Substitutions in a minibinder against phage lambda protein D

The target was the head decoration protein D of bacteriophage lambda, which stabilizes the phage capsid. The site lay along its C-terminal strands and the neighboring N-terminal segment.

Target sequence: MAVTTTLSNHYKYMLLTNAIDMDNDLFKVILMVDTFVFDPDSHATLADVTASQLATGNGYTQNTATLTKTAPVIEDDAQDLATIAWDDVQWTATGGIIGPFKSAIIYDDTTVDKTVFGHIDLGAPIQVADGNIVILRGLSLEI

Starting binder, 65 residues: DEVVEEEVREEYYVDDDGRERLSGYVRIRRDKNGNEIEETREYFAISPDGARIRVVLILRFKLPQ

This is the structural model for those sequences.
């Protein structure tokens, strides 16, 4: 099972036009149903993907998982990169199954259009039964 | 608190070129009687163009006896 990630083209555009403040904007993460297929060209905003978001229930609530920075943004001159990192995000199944979901979307909740930042393909459909946990650990962007 | 033993296994996937790549780990935790009580699966993200978004997927299962 392989986890893979993709940036949206709209995010790249918004970054280059100084329309996103990666340091101060509020980002959220959502889970996508197993039939959702991400398209970096057309899935530009929350509105573009929301119909395929996993429904609220059993320990998952739509549009509520906020990314909190673990530390200030790092300039790493030794590795020739900069890093922003966020605290772990988790969902605990209660009262039923969370899923099936196959991917997650990160979006910018501060921009007017709720810009989709990126897509995390989880590699397989996931169902998390009552009492079990899914965690996204060590979420970060390096550029 | 009742965990006394942990077994760790590596997991691999085959990429588009047919190469075997490490994708994560499966950890099995056991009680003093050898019963499996928890399974944790960890998968780290792979990016074809480098590690732009980094993440580890963790699935934690409580196993019935």
């Amino acid at each position: 099972m392989a986890v893979t990630t993709t940036l949206s083209n709209h995010y790249k555009y918004m970054l280059l036009t100084n329309a996103i403040d990666m340091d101060n904007d509020l980002f959220k993460v959502i889970l996508m149903v197993d039939t959702f297929v991400f398209d970096p060209d057309s899935h530009a905003t929350l509105a573009d993907v929301t119909a395929s978001q996993l429904a609220t229930g059993n320990g998952y609530t739509q549009n509520t998982a906020t990314l909190t920075k673990t530390a200030p943004v790092i300039e790493d001159d030794a590795q020739d990169l900069a890093t922003i990192a966020w605290d772990d995000v988790q969902w605990t199944a209660t009262g039923g199954i969370i899923g099936p979901f196959k991917s997650a979307i990160i979006y910018d909740d501060t921009t007017v259009d709720k810009t989709v930042f990126g897509h995390i393909d989880l590699g397989a459909p996931i169902q998390v039964a009552d009492g079990n946990i899914v965690i996204l650990r060590g979420l970060s962007l390096e550029i | 608190d009742e965990v006394v033993e942990e077994e760790v296994r590596e997991e691999y996937y085959v990429d588009d070129d047919g190469r075997e790549r490490l994708s994560g780990y499966v950890r099995i935790r056991r009680d003093k009687n050898g019963n499996e009580i928890e399974e944790t699966r960890e998968y780290f993200a792979i990016s074809p163009d480098g590690a732009r978004i980094r993440v580890v997927l963790i699935l934690r299962f409580k196993l019935p006896q």

Structures and binding outcomes alike were computed, each verdict reflecting a model's assessment of the interface rather than a measurement.

In the starting complex, the binder's fourth strand, R52 to R60, paired backbone to backbone with the target between E142 and I133. Binder I53, V55, L57 and L59 faced a hydrophobic stretch that included target L7, F117, I120, L122, I126 and V134. Each trial was compared with the parent, the best design up to that point.

Trial 1, F44M+R54A+I58V, left predicted affinity about the same, and the parent stayed. Binder residue 44 only grazed target V3 in either form, and valine at 58 kept the contacts with target I135 and R137. Alanine at 54 gave up a salt bridge to target E142 but preserved the backbone pairing with S140. A new salt bridge from binder E42 to target R137 may have compensated.

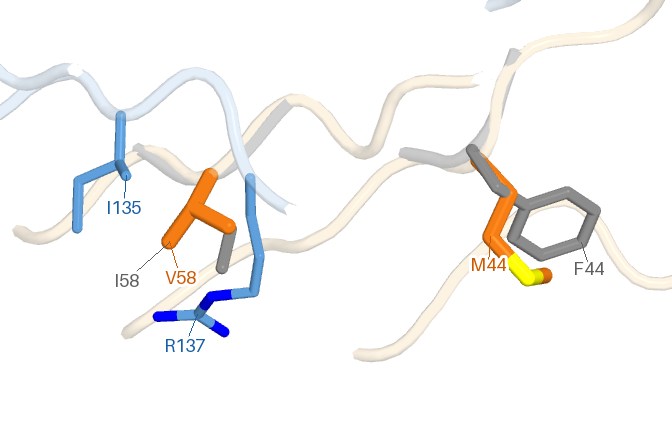
I58V and F44M with target I135 and R137, with old side chains in gray, new ones in orange and target residues in blue. Only one of the repeated predictions is pictured each time, with dashes for its possible hydrogen bonds; a bond that most other predictions lack is treated as absent in the text.

In trial 2, Y43N gave a predicted gain and became the parent. The tyrosine, in the binder's third strand, had rested on target M1, whereas asparagine lay against V3 and hydrogen-bonded to its backbone. Binder A45 and I46 lost their hold on the target's N-terminus, and binder E11 took up M1 and A2. The small amide probably let this segment settle into a better arrangement.

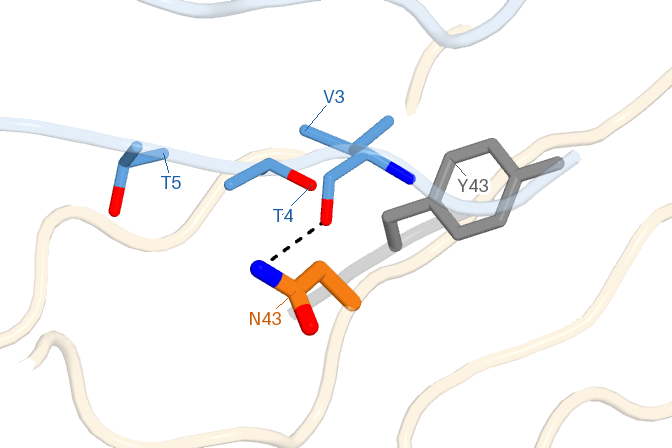
Y43N with target V3, T4 and T5, the old binder laid onto the new pose.

Trial 3 combined N43E+R52F+F61Y, and predicted affinity fell steeply, so the set was dropped. No reliable pose emerged. In the parent, binder N43 had bonded to target V3, R52 had formed a salt bridge with E142, and F61 had leaned on N132. With all three altered together, the cause could not be assigned.

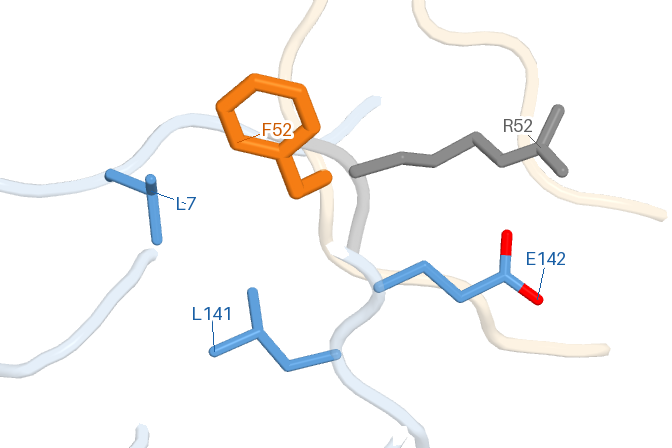
R52F with target L7, L141 and E142.

With E11D+A51S in trial 4, predicted affinity was essentially unchanged, and neither substitution was kept. The shorter aspartate in the binder's first strand lost the hydrogen bonds to target M1 and A2, while serine in the loop at 51 sat against target L7 as alanine had. Binder I53 also lost its backbone bond to target T5. These bonds apparently mattered little here.

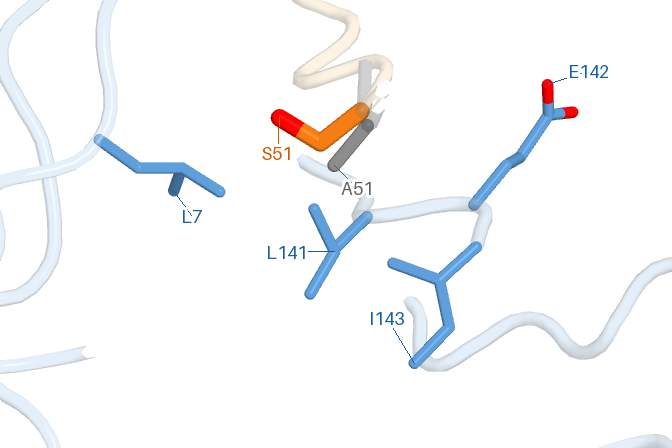
A51S with target L7, L141, E142 and I143.

Trial 5, E42R+L59R+F61Y, produced a large predicted loss and was discarded. The complex could not be modelled with confidence. Binder E42 had scarcely reached the target, but L59 had lain between target I126 and V134, where a charged arginine would plausibly fit poorly. F61Y, beside target N132, also appeared in trial 3 and remained a suspect too.

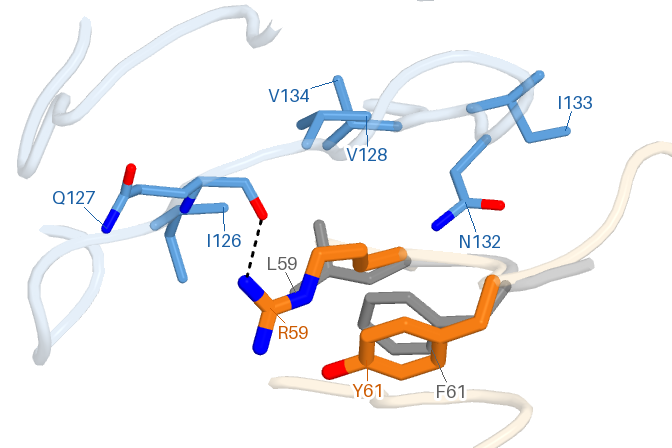
L59R and F61Y with target I126, V128, N132 and V134.

For E11R+V55I+L57I in trial 6, predicted affinity was far lower, and the parent stood. Again there was no trustworthy pose. Binder V55 had fitted against target I120, L136 and L139, and L57 against L122 and I126. Isoleucine keeps the hydrophobicity but adds bulk at 55 and moves the branch point at 57. Either could have spoiled the fit, as could the charge reversal beside the target's N-terminus.

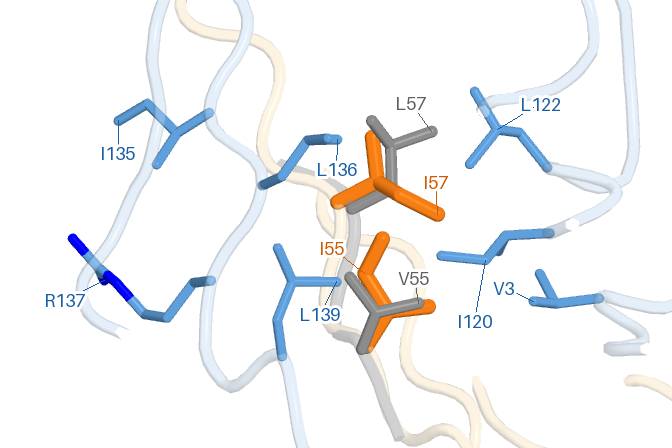
V55I and L57I with target I120, L122, L136 and L139.

Trial 7 introduced A45R+R52F, which increased predicted affinity and was carried forward. Binder A45, in a loop, had made no steady contact, but arginine reached target E142 with a salt bridge and a hydrogen bond to its backbone. Phenylalanine at 52 gave up that position's own salt bridge to E142 and kept the strand pairing. In effect the charge partner moved to the loop, though the two contributions were not separated. Elsewhere, binder R41 met target A124, and N43 lost its bond to target V3. Evidently R52F could be tolerated, despite trial 3.

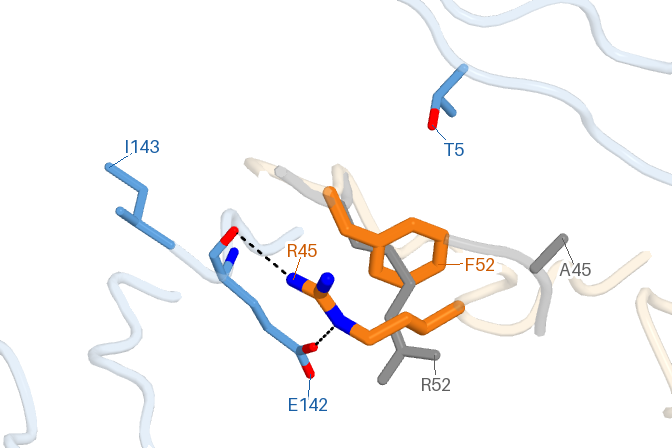
R52F and A45R with target T5, E142 and I143.

In trial 8, I53R caused a large predicted loss and was set aside. The binder's isoleucine had nestled among target T5, L7, F117 and I120. The variant had no dependable pose, but burying a long, charged side chain in this mostly nonpolar pocket was probably costly.

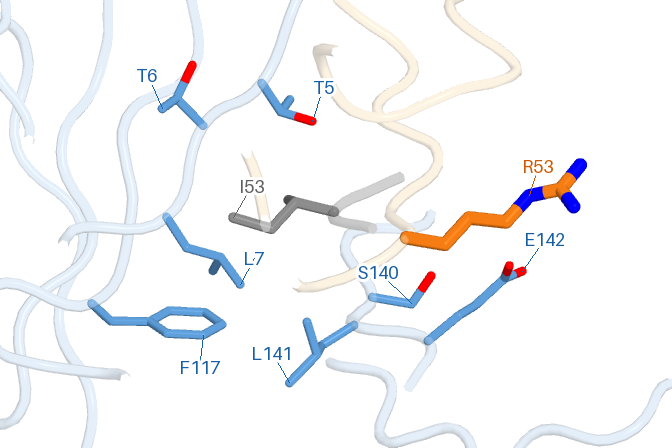
I53R with target T5, L7 and F117, the variant laid onto the earlier design's pose.

Trial 9 tested I53S, and predicted affinity dropped sharply, leaving the parent in place. The pose was again uncertain. Serine is small and uncharged, so excess bulk or charge could not explain both results. More likely, the pocket by target L7 and F117 needed a hydrophobic side chain to fill it.

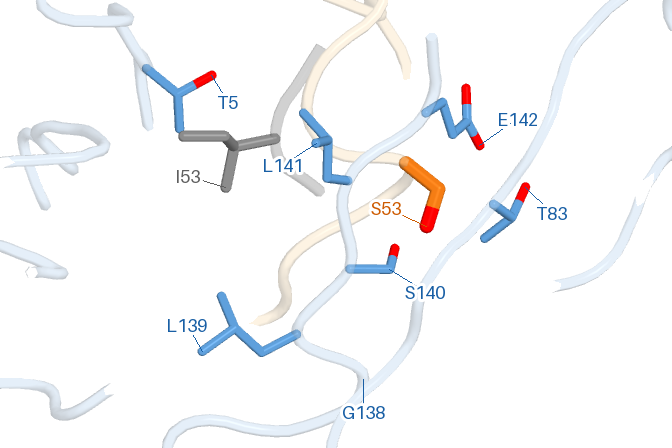
I53S with target T5, L139 and L141, the variant laid onto the earlier design's pose.

With I53L in trial 10, predicted affinity was higher, and the variant became the parent. Leucine kept the backbone bond to target T5 and the packing on T5, L7 and F117, and it reached I106 in place of I120, which binder V55 now contacted. Branching one carbon farther out seemed to suit the pocket. Binder R54 also gained a bond to the backbone of target G138, while R41, R45 and A51 each shed a contact.

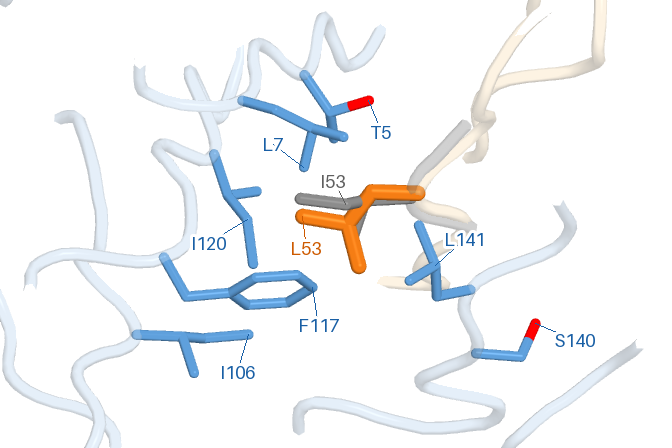
I53L with target T5, L7, I106, F117 and I120.

Trial 11, A51E+V56L+L59K, decreased predicted affinity and was not retained. Binder E51 lay against target L7 and I143, and L56 behaved much like the valine beside target R137. Lysine at 59 left target I126 and V134 for V128 and the backbone of Q127, and binder R41 and L57 also lost I126. Uncovering that hydrophobic residue was a plausible cause, although no substitution was isolated.

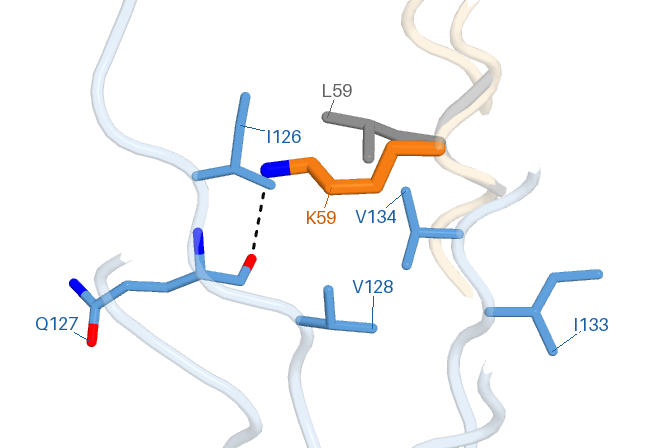
L59K with target I126, Q127, V128 and V134.

E11Q+F52L+R60Y, in trial 12, brought a large predicted loss, and the parent was kept. Binder Q11 lost the hydrogen bond to target A2, while L52 added packing on E142. Tyrosine at 60 removed a like charge near target R137 and covered both I133 and I135, which looked favorable. Binder R45 lost its salt bridge to target E142, R54 its bond to G138 and V55 a contact with V3, but the contacts did not readily explain so large a drop.

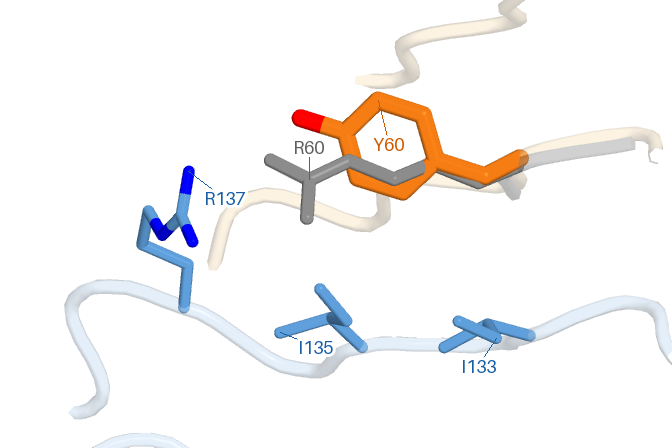
R60Y with target I133, I135 and R137.

Trial 13 made D31N+K62P+L63K, for a predicted gain, and all three were carried forward. Binder residue 31 had no steady target contact before or after. In the binder's tail, proline settled against target N132, and the previously idle position 63 took over the contact with G131 and the backbone bond to N132 from K62. The new lysine added a salt bridge to target D130, and binder Q65 bonded to the backbone of target Q127 and A129. Proline may have stiffened the tail in a helpful shape, though it was not tested alone.

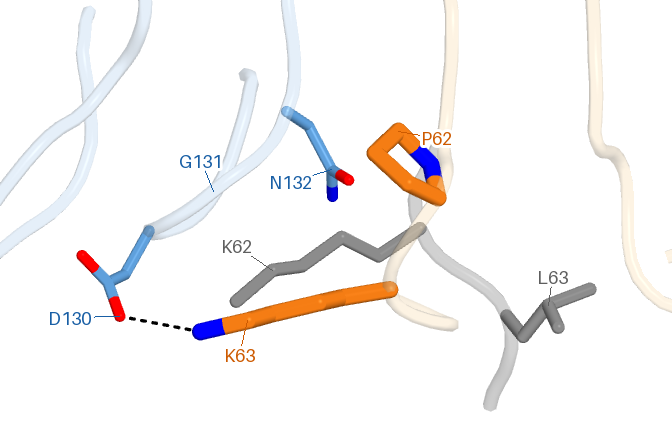
K62P and L63K with target D130, G131 and N132.

In trial 14, R41G+F52W+L57Y lowered predicted affinity greatly and was dropped. No convincing pose was found. Binder R41 had bonded to the backbone of target L122 and A124 and rested on I126, none of which glycine could reproduce. Tyrosine might also have crowded the space L57 occupied by target L122 and I126. The effect of tryptophan beside target E142 was unresolved.

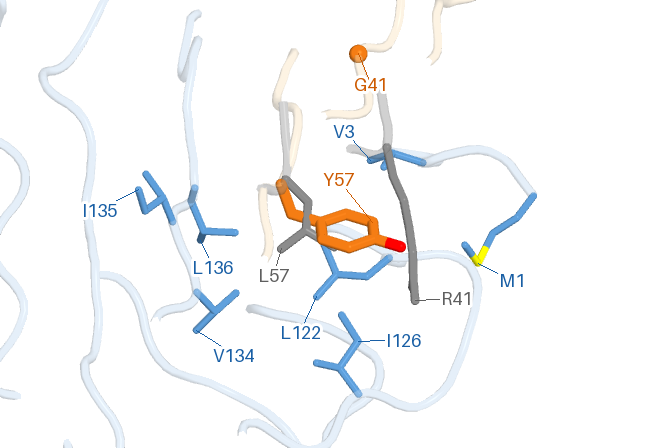
L57Y and R41G with target L122, I126, V134 and L136.

Trial 15, L59I, gave a large predicted loss, so leucine stayed. Isoleucine still touched target I126 but no longer V134, and binder K63 lost its contacts with target D130, G131 and N132. Spanning I126 and V134, which lysine had also failed to do, probably helped position the tail. Hydrophobicity alone was not enough.

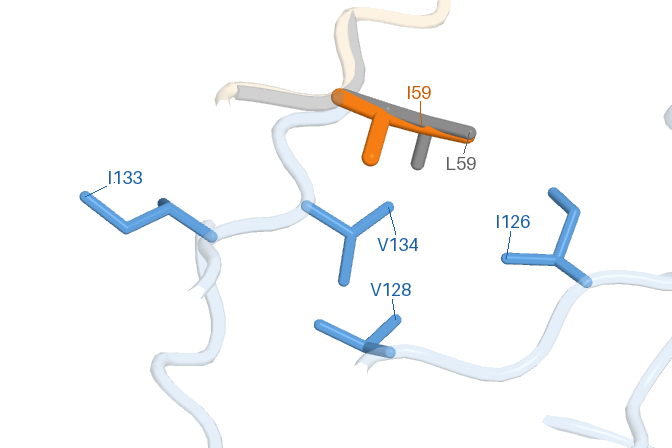
L59I with target I126, V128, I133 and V134.

With L53D in trial 16, predicted affinity was much lower, and the parent remained. The pose shifted, and aspartate lost the pocket formed by target T5, L7, I106 and F117, ending up near the like charge of E142. Binder F52 moved onto target T5, and E11 released M1 and A2. As with arginine and serine, a polar side chain seemed unable to anchor this end of the strand.

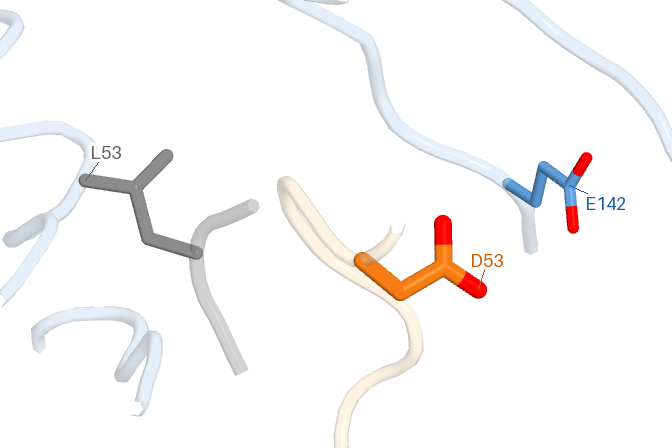
L53D with target E142, the old binder laid onto the new pose.

The best design came from trial 13 and carried D31N+Y43N+A45R+R52F+I53L+K62P+L63K. Its interface was modelled with confidence, and its predicted affinity was far higher than at the start.

Final binder: DEVVEEEVREEYYVDDDGRERLSGYVRIRRNKNGNEIEETRENFRISPDGAFLRVVLILRFPKPQ

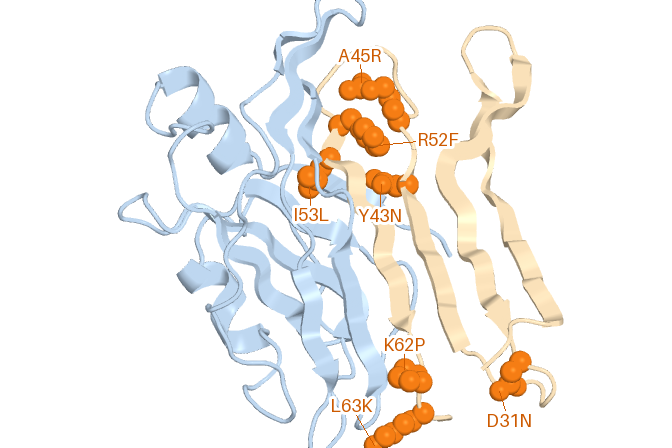
The final complex, with the target in pale blue, the binder in pale orange and side chains that differ from the start as orange spheres.

Overall, the predictions favored a binder strand paired along target I133 to E142, with closely fitted aliphatic side chains on one face. The best evidence was for leucine at binder 53, against target L7, I106 and F117, and leucine at 59, across I126 and V134. Binder V55 and L57 completed this row but were changed only in combinations. Around it, the predictions favored asparagine at 43 near target V3 and, as parts of combined changes, arginine at 45 for E142 and a P62 and K63 tail for the D130 loop. They argued against polar or charged residues at 53, against isoleucine and probably positive charge at 59, and, more tentatively, against F61Y or stripping the side chain from R41.